User: The target is a bacterial DUF2993 domain-containing protein, possibly a single domain of it: MGFVKELKVGAVEAVFRNVELDFGLVVESFEIRGSGATVDLKSGGLQLPSPGHAKAVVTEGAIQALLTKQAPAQVRDFSVQISGGLIYVEAKAQVVVTIPVKAVCTIEIRDGKRLEVVLKQADVLGGAAKNLIESQLDKINPIFDVADLPIEVNLLSVEADGGRVVVLGDVVGVRR

The starting binder is a nanobody: EVQLVESGGGLVQAGGSLRLSCVASGITVEKNVMAWYRQPPGNERDWVATIVGDNLKYADSVKGRFTVSRDNAKNTLYLQMNSLEPEDTATYYCWDYNNEIWGQGTLVTVSS

The two are predicted to dock like this:
Amino acid sequence: MGFVKELKVGAVEAVFRNVELDFGLVVESFEIRGSGATVDLKSGGLQLPSPGHAKAVVTEGAIQALLTKQAPAQVRDFSVQISGGLIYVEAKAQVVVTIPVKAVCTIEIRDGKRLEVVLKQADVLGGAAKNLIESQLDKINPIFDVADLPIEVNLLSVEADGGRVVVLGDVVGVRR
Amino acid sequence: EVQLVESGGGLVQAGGSLRLSCVASGITVEKNVMAWYRQPPGNERDWVATIVGDNLKYADSVKGRFTVSRDNAKNTLYLQMNSLEPEDTATYYCWDYNNEIWGQGTLVTVSS
């Protein structure tokens, strides 16, 4: 074993940058902050403080890249703007002719666990284009699921402004 | 022609309340993405609140203190501001996303 079997830590701060999720979304930064932790030197395990705080930041460029990567060939030239609590998406859909598409979306927390992009308004001249947007959203939602993390997080709030989405949550435990 | 006219600004003591109005013409407020923004003296315009359909979104700095609403019969957007702080001092603007139209603004001054 050894003389010291565990370490007690007064504070934990971790910052991860450019975190690539399995489906291709890049999280610009992910921060965890907490007070009190125990490191088990025998197993090498870390027990994080509970409760703690988590913050994730996703840029409009990351969402644009995700949409572009997942889009069918008929939809291209994505432009994403994040402002005023909303996500504005523009693209070009090639059906018979090229049609400009504009969409207004919200970002919502589901069950404290998942983030989803939800269509609120679309260009009325783009009826077929609306179906394409909704189909694309079905492919990418949820854009984030806390079940995929090695820590237990409850999502508390999301703010979409200034070209980015900021998600706040509580760290309620560590998954084993 | 689309017009947005804000009113209800003025001088108020910290801790006080004000209700701003934005009367719209040439559009239907209920159908559009409508927002409130504010510009503090010498600073950039900051987002305050957005209403789209039944969905309400607020900047973190005003959550719990400000409430956006609309009166469809009067085609008017409201911003109820409670527990005002000196940092809330700004010119407040109504914004119609769909037509990209700003109102002329209404000044709110919060004294300490």

How does it sit?

Reply: It lies against several target strands and the Gly84–Gly85 loop. Its framework residue Trp47 covers that loop, CDR2 reaches the target's Leu86, Glu108 and Lys120, and CDR1 and CDR3 meet Gln121, with CDR3 also touching Tyr88. Numbering is sequential along each chain, not an antibody scheme. Every structure and outcome here is computed, not measured.

User: What about arginine in place of Asn32, which grazes the target's Gln121?

Reply: It scores far below the starting design, our baseline. No reliable pose emerges; perhaps the long, positive side chain is hard to accommodate.

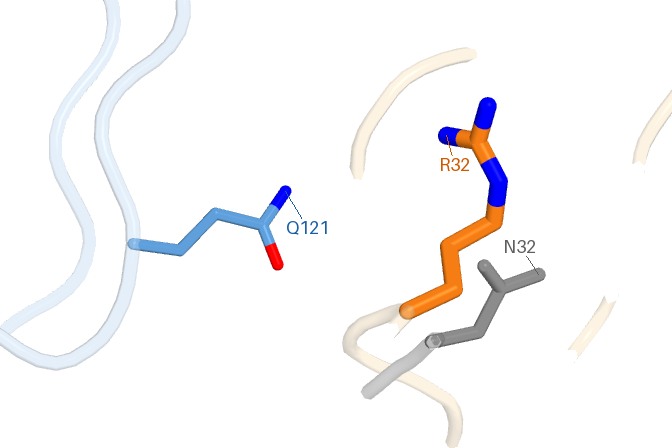
Arginine in place of Asn32, with the old side chain gray, the new one orange and the target's Gln121 blue. These views use one predicted model apiece and draw its polar contacts as dashes; the text follows the consensus of the predictions, so the two can differ.

User: Thr50 hydrogen-bonds to the target's Gly84 backbone and rests against Leu86. And glutamine in its place?

Reply: The modelled interaction gets much weaker, with no dependable placement. Glutamine's polar end probably overshoots the loop.

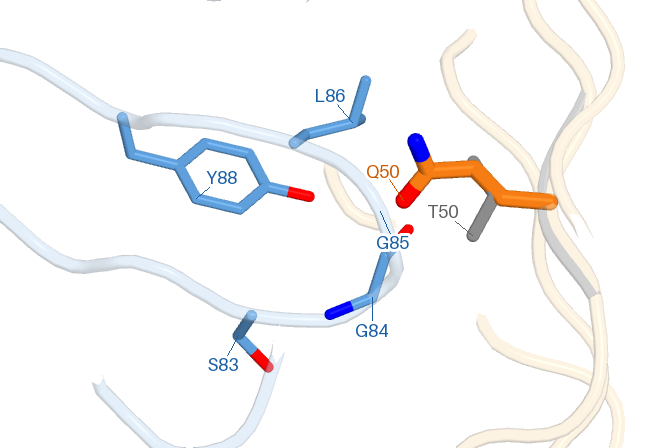
Glutamine in place of Thr50, overlaid on the baseline pose near Gly84 and Leu86.

User: Histidine in place of Lys57? The lysine lies along the target's Gly85 and Thr106 and forms a salt bridge with Glu108.

Reply: That is predicted to be very harmful, and the pose becomes uncertain. Shorter and mostly neutral, histidine likely cannot sustain the bridge.

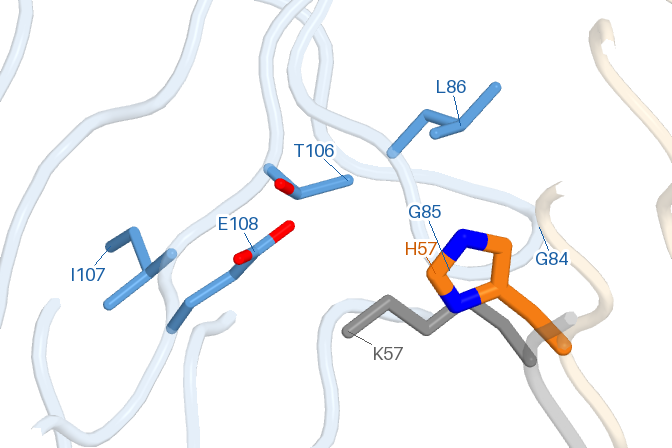
Histidine in place of Lys57, near Gly85, Thr106 and Glu108.

User: How does serine fare in place of Tyr97, which leans on the target's Tyr88?

Reply: It ranks higher and becomes the baseline. Ser97 hydrogen-bonds to Tyr88, and its small size may let CDR3 settle more comfortably.

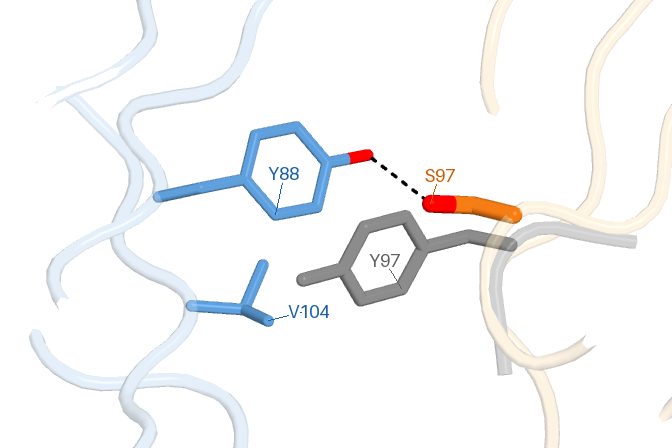
Serine in place of Tyr97, near Tyr88 and Val104.

User: Could threonine in place of Ser97 keep that bond to Tyr88?

Reply: This variant ranks far lower. Without a trustworthy pose, the bond cannot be judged. Threonine adds only a methyl, but branching beside the backbone may fit badly, even where tyrosine is accommodated.

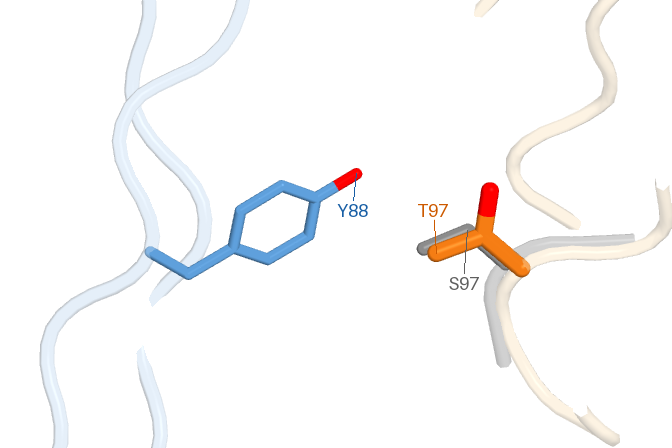
Threonine in place of Ser97, near Tyr88.

User: Val33 touches the target's Leu86. What happens with glutamate in its place?

Reply: It scores well below the baseline and finds no convincing position. Pressing a charge against leucine probably sheds water without gaining a partner.

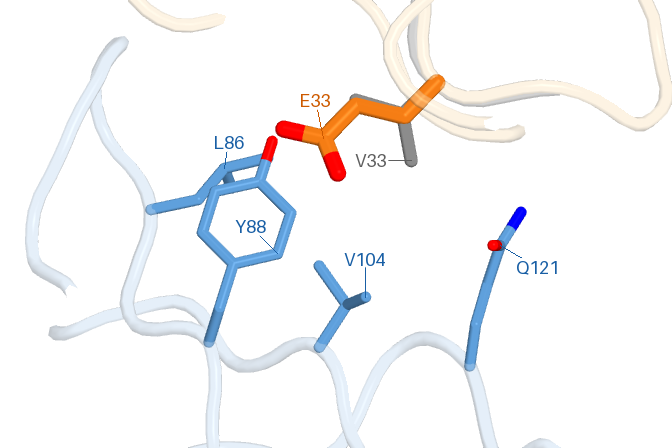
Glutamate in place of Val33, overlaid on the baseline pose near Leu86 and Tyr88.

User: And arginine in place of Thr50, the residue meeting Gly84 and Leu86?

Reply: The prediction is that it is very harmful. The binder has no settled pose, plausibly because arginine, like glutamine, is too long here.

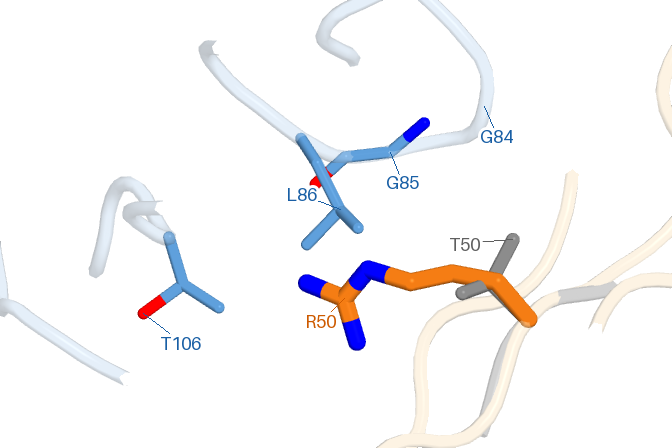
Arginine in place of Thr50, overlaid on the baseline pose near Gly84 and Leu86.

User: What does arginine do in place of Ser97, Tyr88's hydrogen-bond partner?

Reply: It greatly weakens the modelled interaction, leaving the placement unclear. A bulky charge may suit the hydrophobic surroundings of the target's Tyr88 poorly.

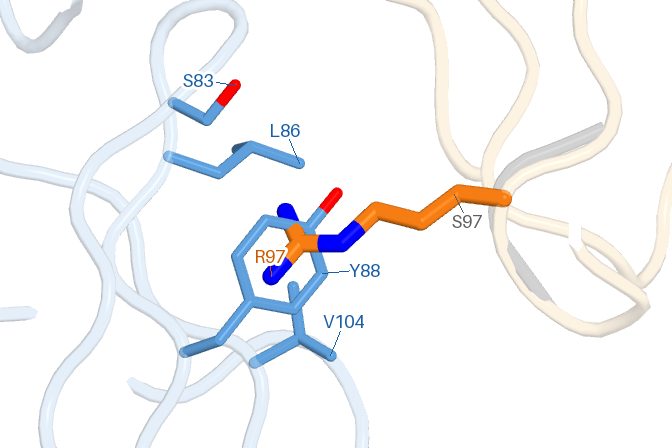
Arginine in place of Ser97, overlaid on the baseline pose near Leu86, Tyr88 and Val104.

User: Asn55 touches and hydrogen-bonds to the target's Lys120. Phenylalanine in its place?

Reply: It is predicted to be harmless, so the baseline stays. The ring lies against the target's Thr106 and Lys120. The binder's Lys57 loses its contacts with Thr106, Ile107 and Glu108 but gains a hydrogen bond to the target's Val158 backbone. Gains and losses seem to cancel.

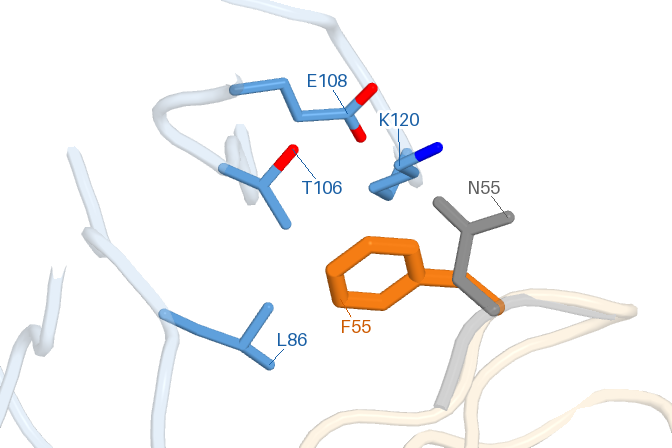
Phenylalanine in place of Asn55, near Thr106, Glu108 and Lys120.

User: How about histidine in place of Asn98, which hydrogen-bonds to the target's Gln121?

Reply: It ranks much lower, with no credible pose. The ring may be unable to reproduce the amide's bonding geometry.

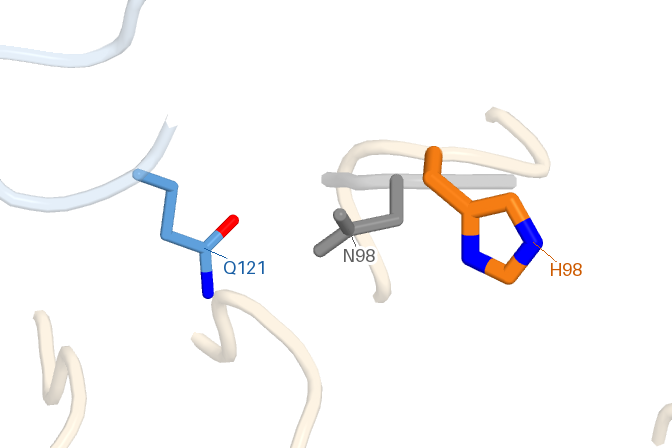
Histidine in place of Asn98, overlaid on the baseline pose near Gln121.

User: Lys31 bonds to the target's Gln121 through its own backbone. What about aspartate in its place?

Reply: This scores above the baseline and is carried forward. The backbone bond is unchanged, so contacts do not explain the gain. Longer-range charge effects might.

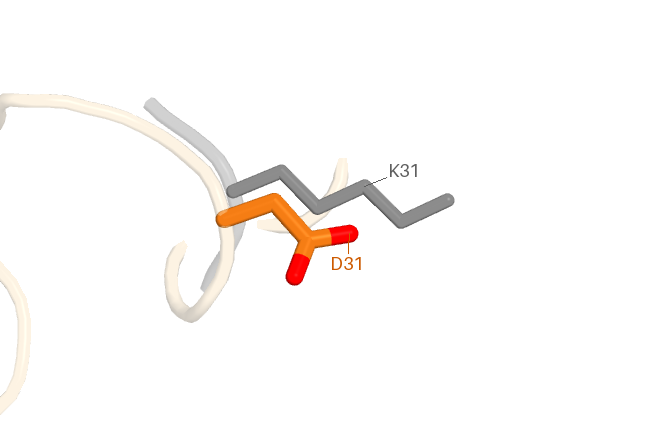
Aspartate in place of Lys31, with no target residue close enough to draw.

User: Asn55 now hydrogen-bonds to the target's Glu108 and still touches Lys120. And arginine in its place?

Reply: The modelled interaction becomes far weaker, and no firm pose appears. Since phenylalanine is tolerated, charge is a likelier cause than bulk: the target's Lys120 and the binder's Lys57 are both positive.

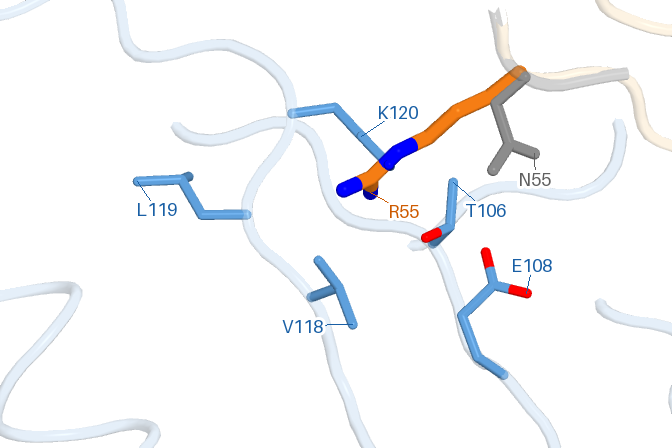
Arginine in place of Asn55, overlaid on the baseline pose near Glu108 and Lys120.

User: Serine in place of Ala59, which only brushes the target's Glu159?

Reply: It ranks about level and is not kept. Serine stays just as peripheral, and a new contact between the binder's Asn55 and the target's Thr106 brings no evident benefit.

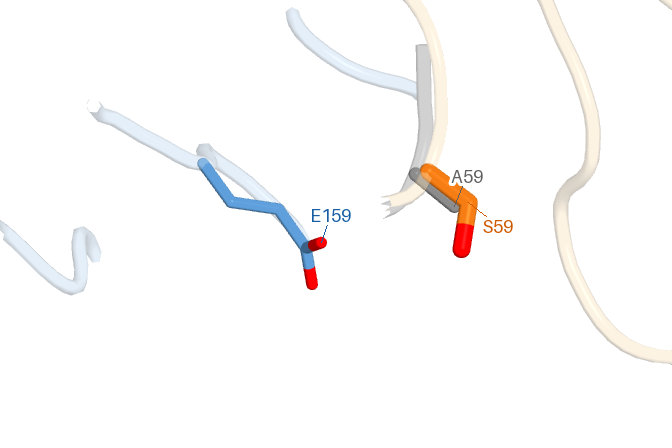
Serine in place of Ala59, near Glu159.

User: What of asparagine in place of Thr50, against Gly84 and Leu86?

Reply: It scores far below the baseline, without a reliable pose. Asparagine is fairly short, so length is not the whole story. Threonine probably suits by offering both a hydroxyl for the loop and a methyl for Leu86.

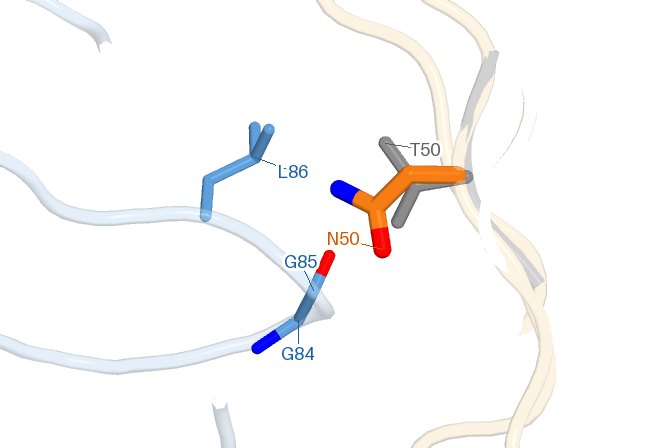
Asparagine in place of Thr50, overlaid on the baseline pose near Gly84 and Leu86.

User: And aspartate in place of Asn32, at the edge of Gln121?

Reply: The modelled interaction is essentially unchanged, and the baseline stands. Aspartate also just skims Gln121. Unlike arginine, it preserves asparagine's shape, which may be enough.

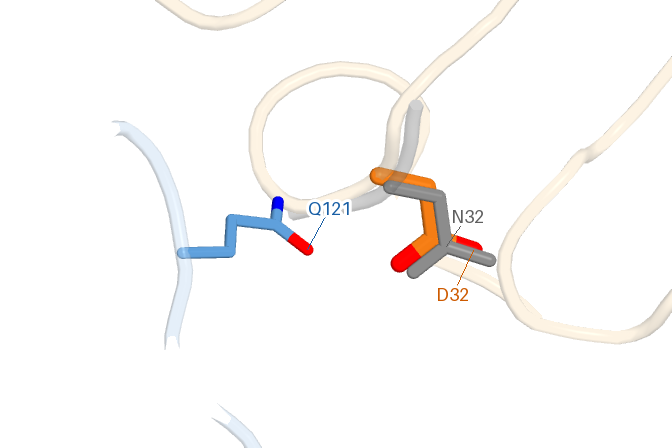
Aspartate in place of Asn32, near Gln121.

User: How does serine do in place of Asn55, between Glu108 and Lys120?

Reply: The substitution is predicted to be helpful and joins the baseline. Ser55 hydrogen-bonds to the target's Lys120, which also gains contact with the binder's Val52 and a salt bridge with its Asp54. The smaller side chain may let CDR2 close around that lysine.

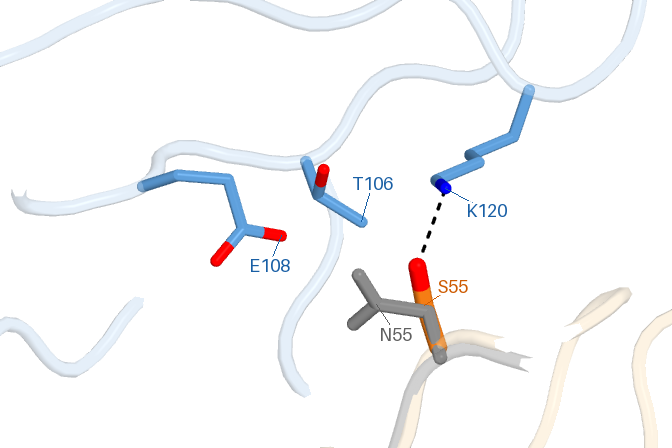
Serine in place of Asn55, near Thr106, Glu108 and Lys120.

User: Glycine in place of Ser97, removing the hydroxyl that bonds to Tyr88?

Reply: It scores about the same, so serine stays. Glycine makes no lasting target contact, suggesting that serine's advantage over tyrosine owes more to smallness than to its hydrogen bond.

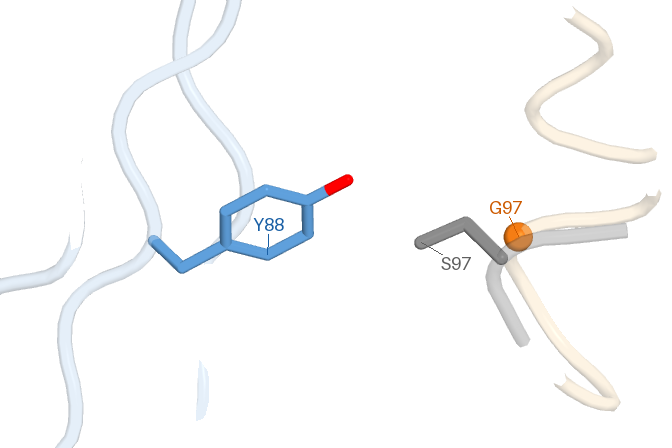
Glycine in place of Ser97, near Tyr88.

User: Which design is best overall?

Reply: The one with Asp31, Ser55 and Ser97, which ranks far higher than the start and has a confidently predicted interface: EVQLVESGGGLVQAGGSLRLSCVASGITVEDNVMAWYRQPPGNERDWVATIVGDSLKYADSVKGRFTVSRDNAKNTLYLQMNSLEPEDTATYYCWDSNNEIWGQGTLVTVSS

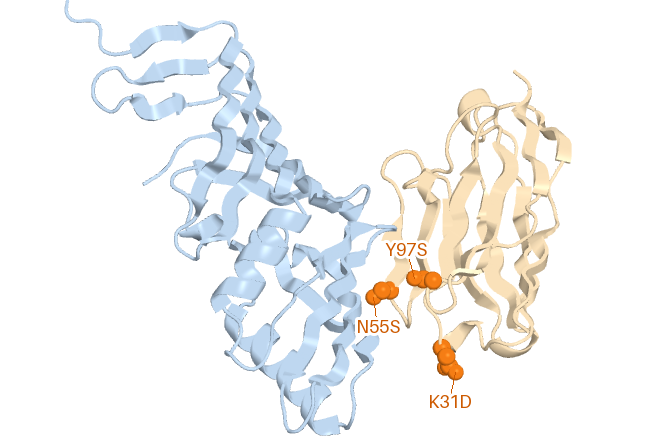
The final complex, with the target pale blue, the binder pale orange and the changed side chains as orange spheres.

User: What does this target want from a binder?

Reply: The predictions favor keeping Thr50 against the target's Gly84 and Leu86, nonpolar Val33 on Leu86, long, positive Lys57 toward Glu108, and Asn98's amide at Gln121. The binder's Trp47 on the glycine loop and Asp60 at Glu159 also contribute contacts, though neither is varied.

They favor serine at binder position 55, with Val52 and acidic Asp54 around the target's Lys120, along with serine or glycine at 97 and aspartate over lysine at 31. Positions 32 and 59 tolerate the conservative substitutions tried. They argue against arginine at 32, 50, 55 or 97, amides at 50, glutamate at 33, histidine at 57 or 98, and threonine at 97.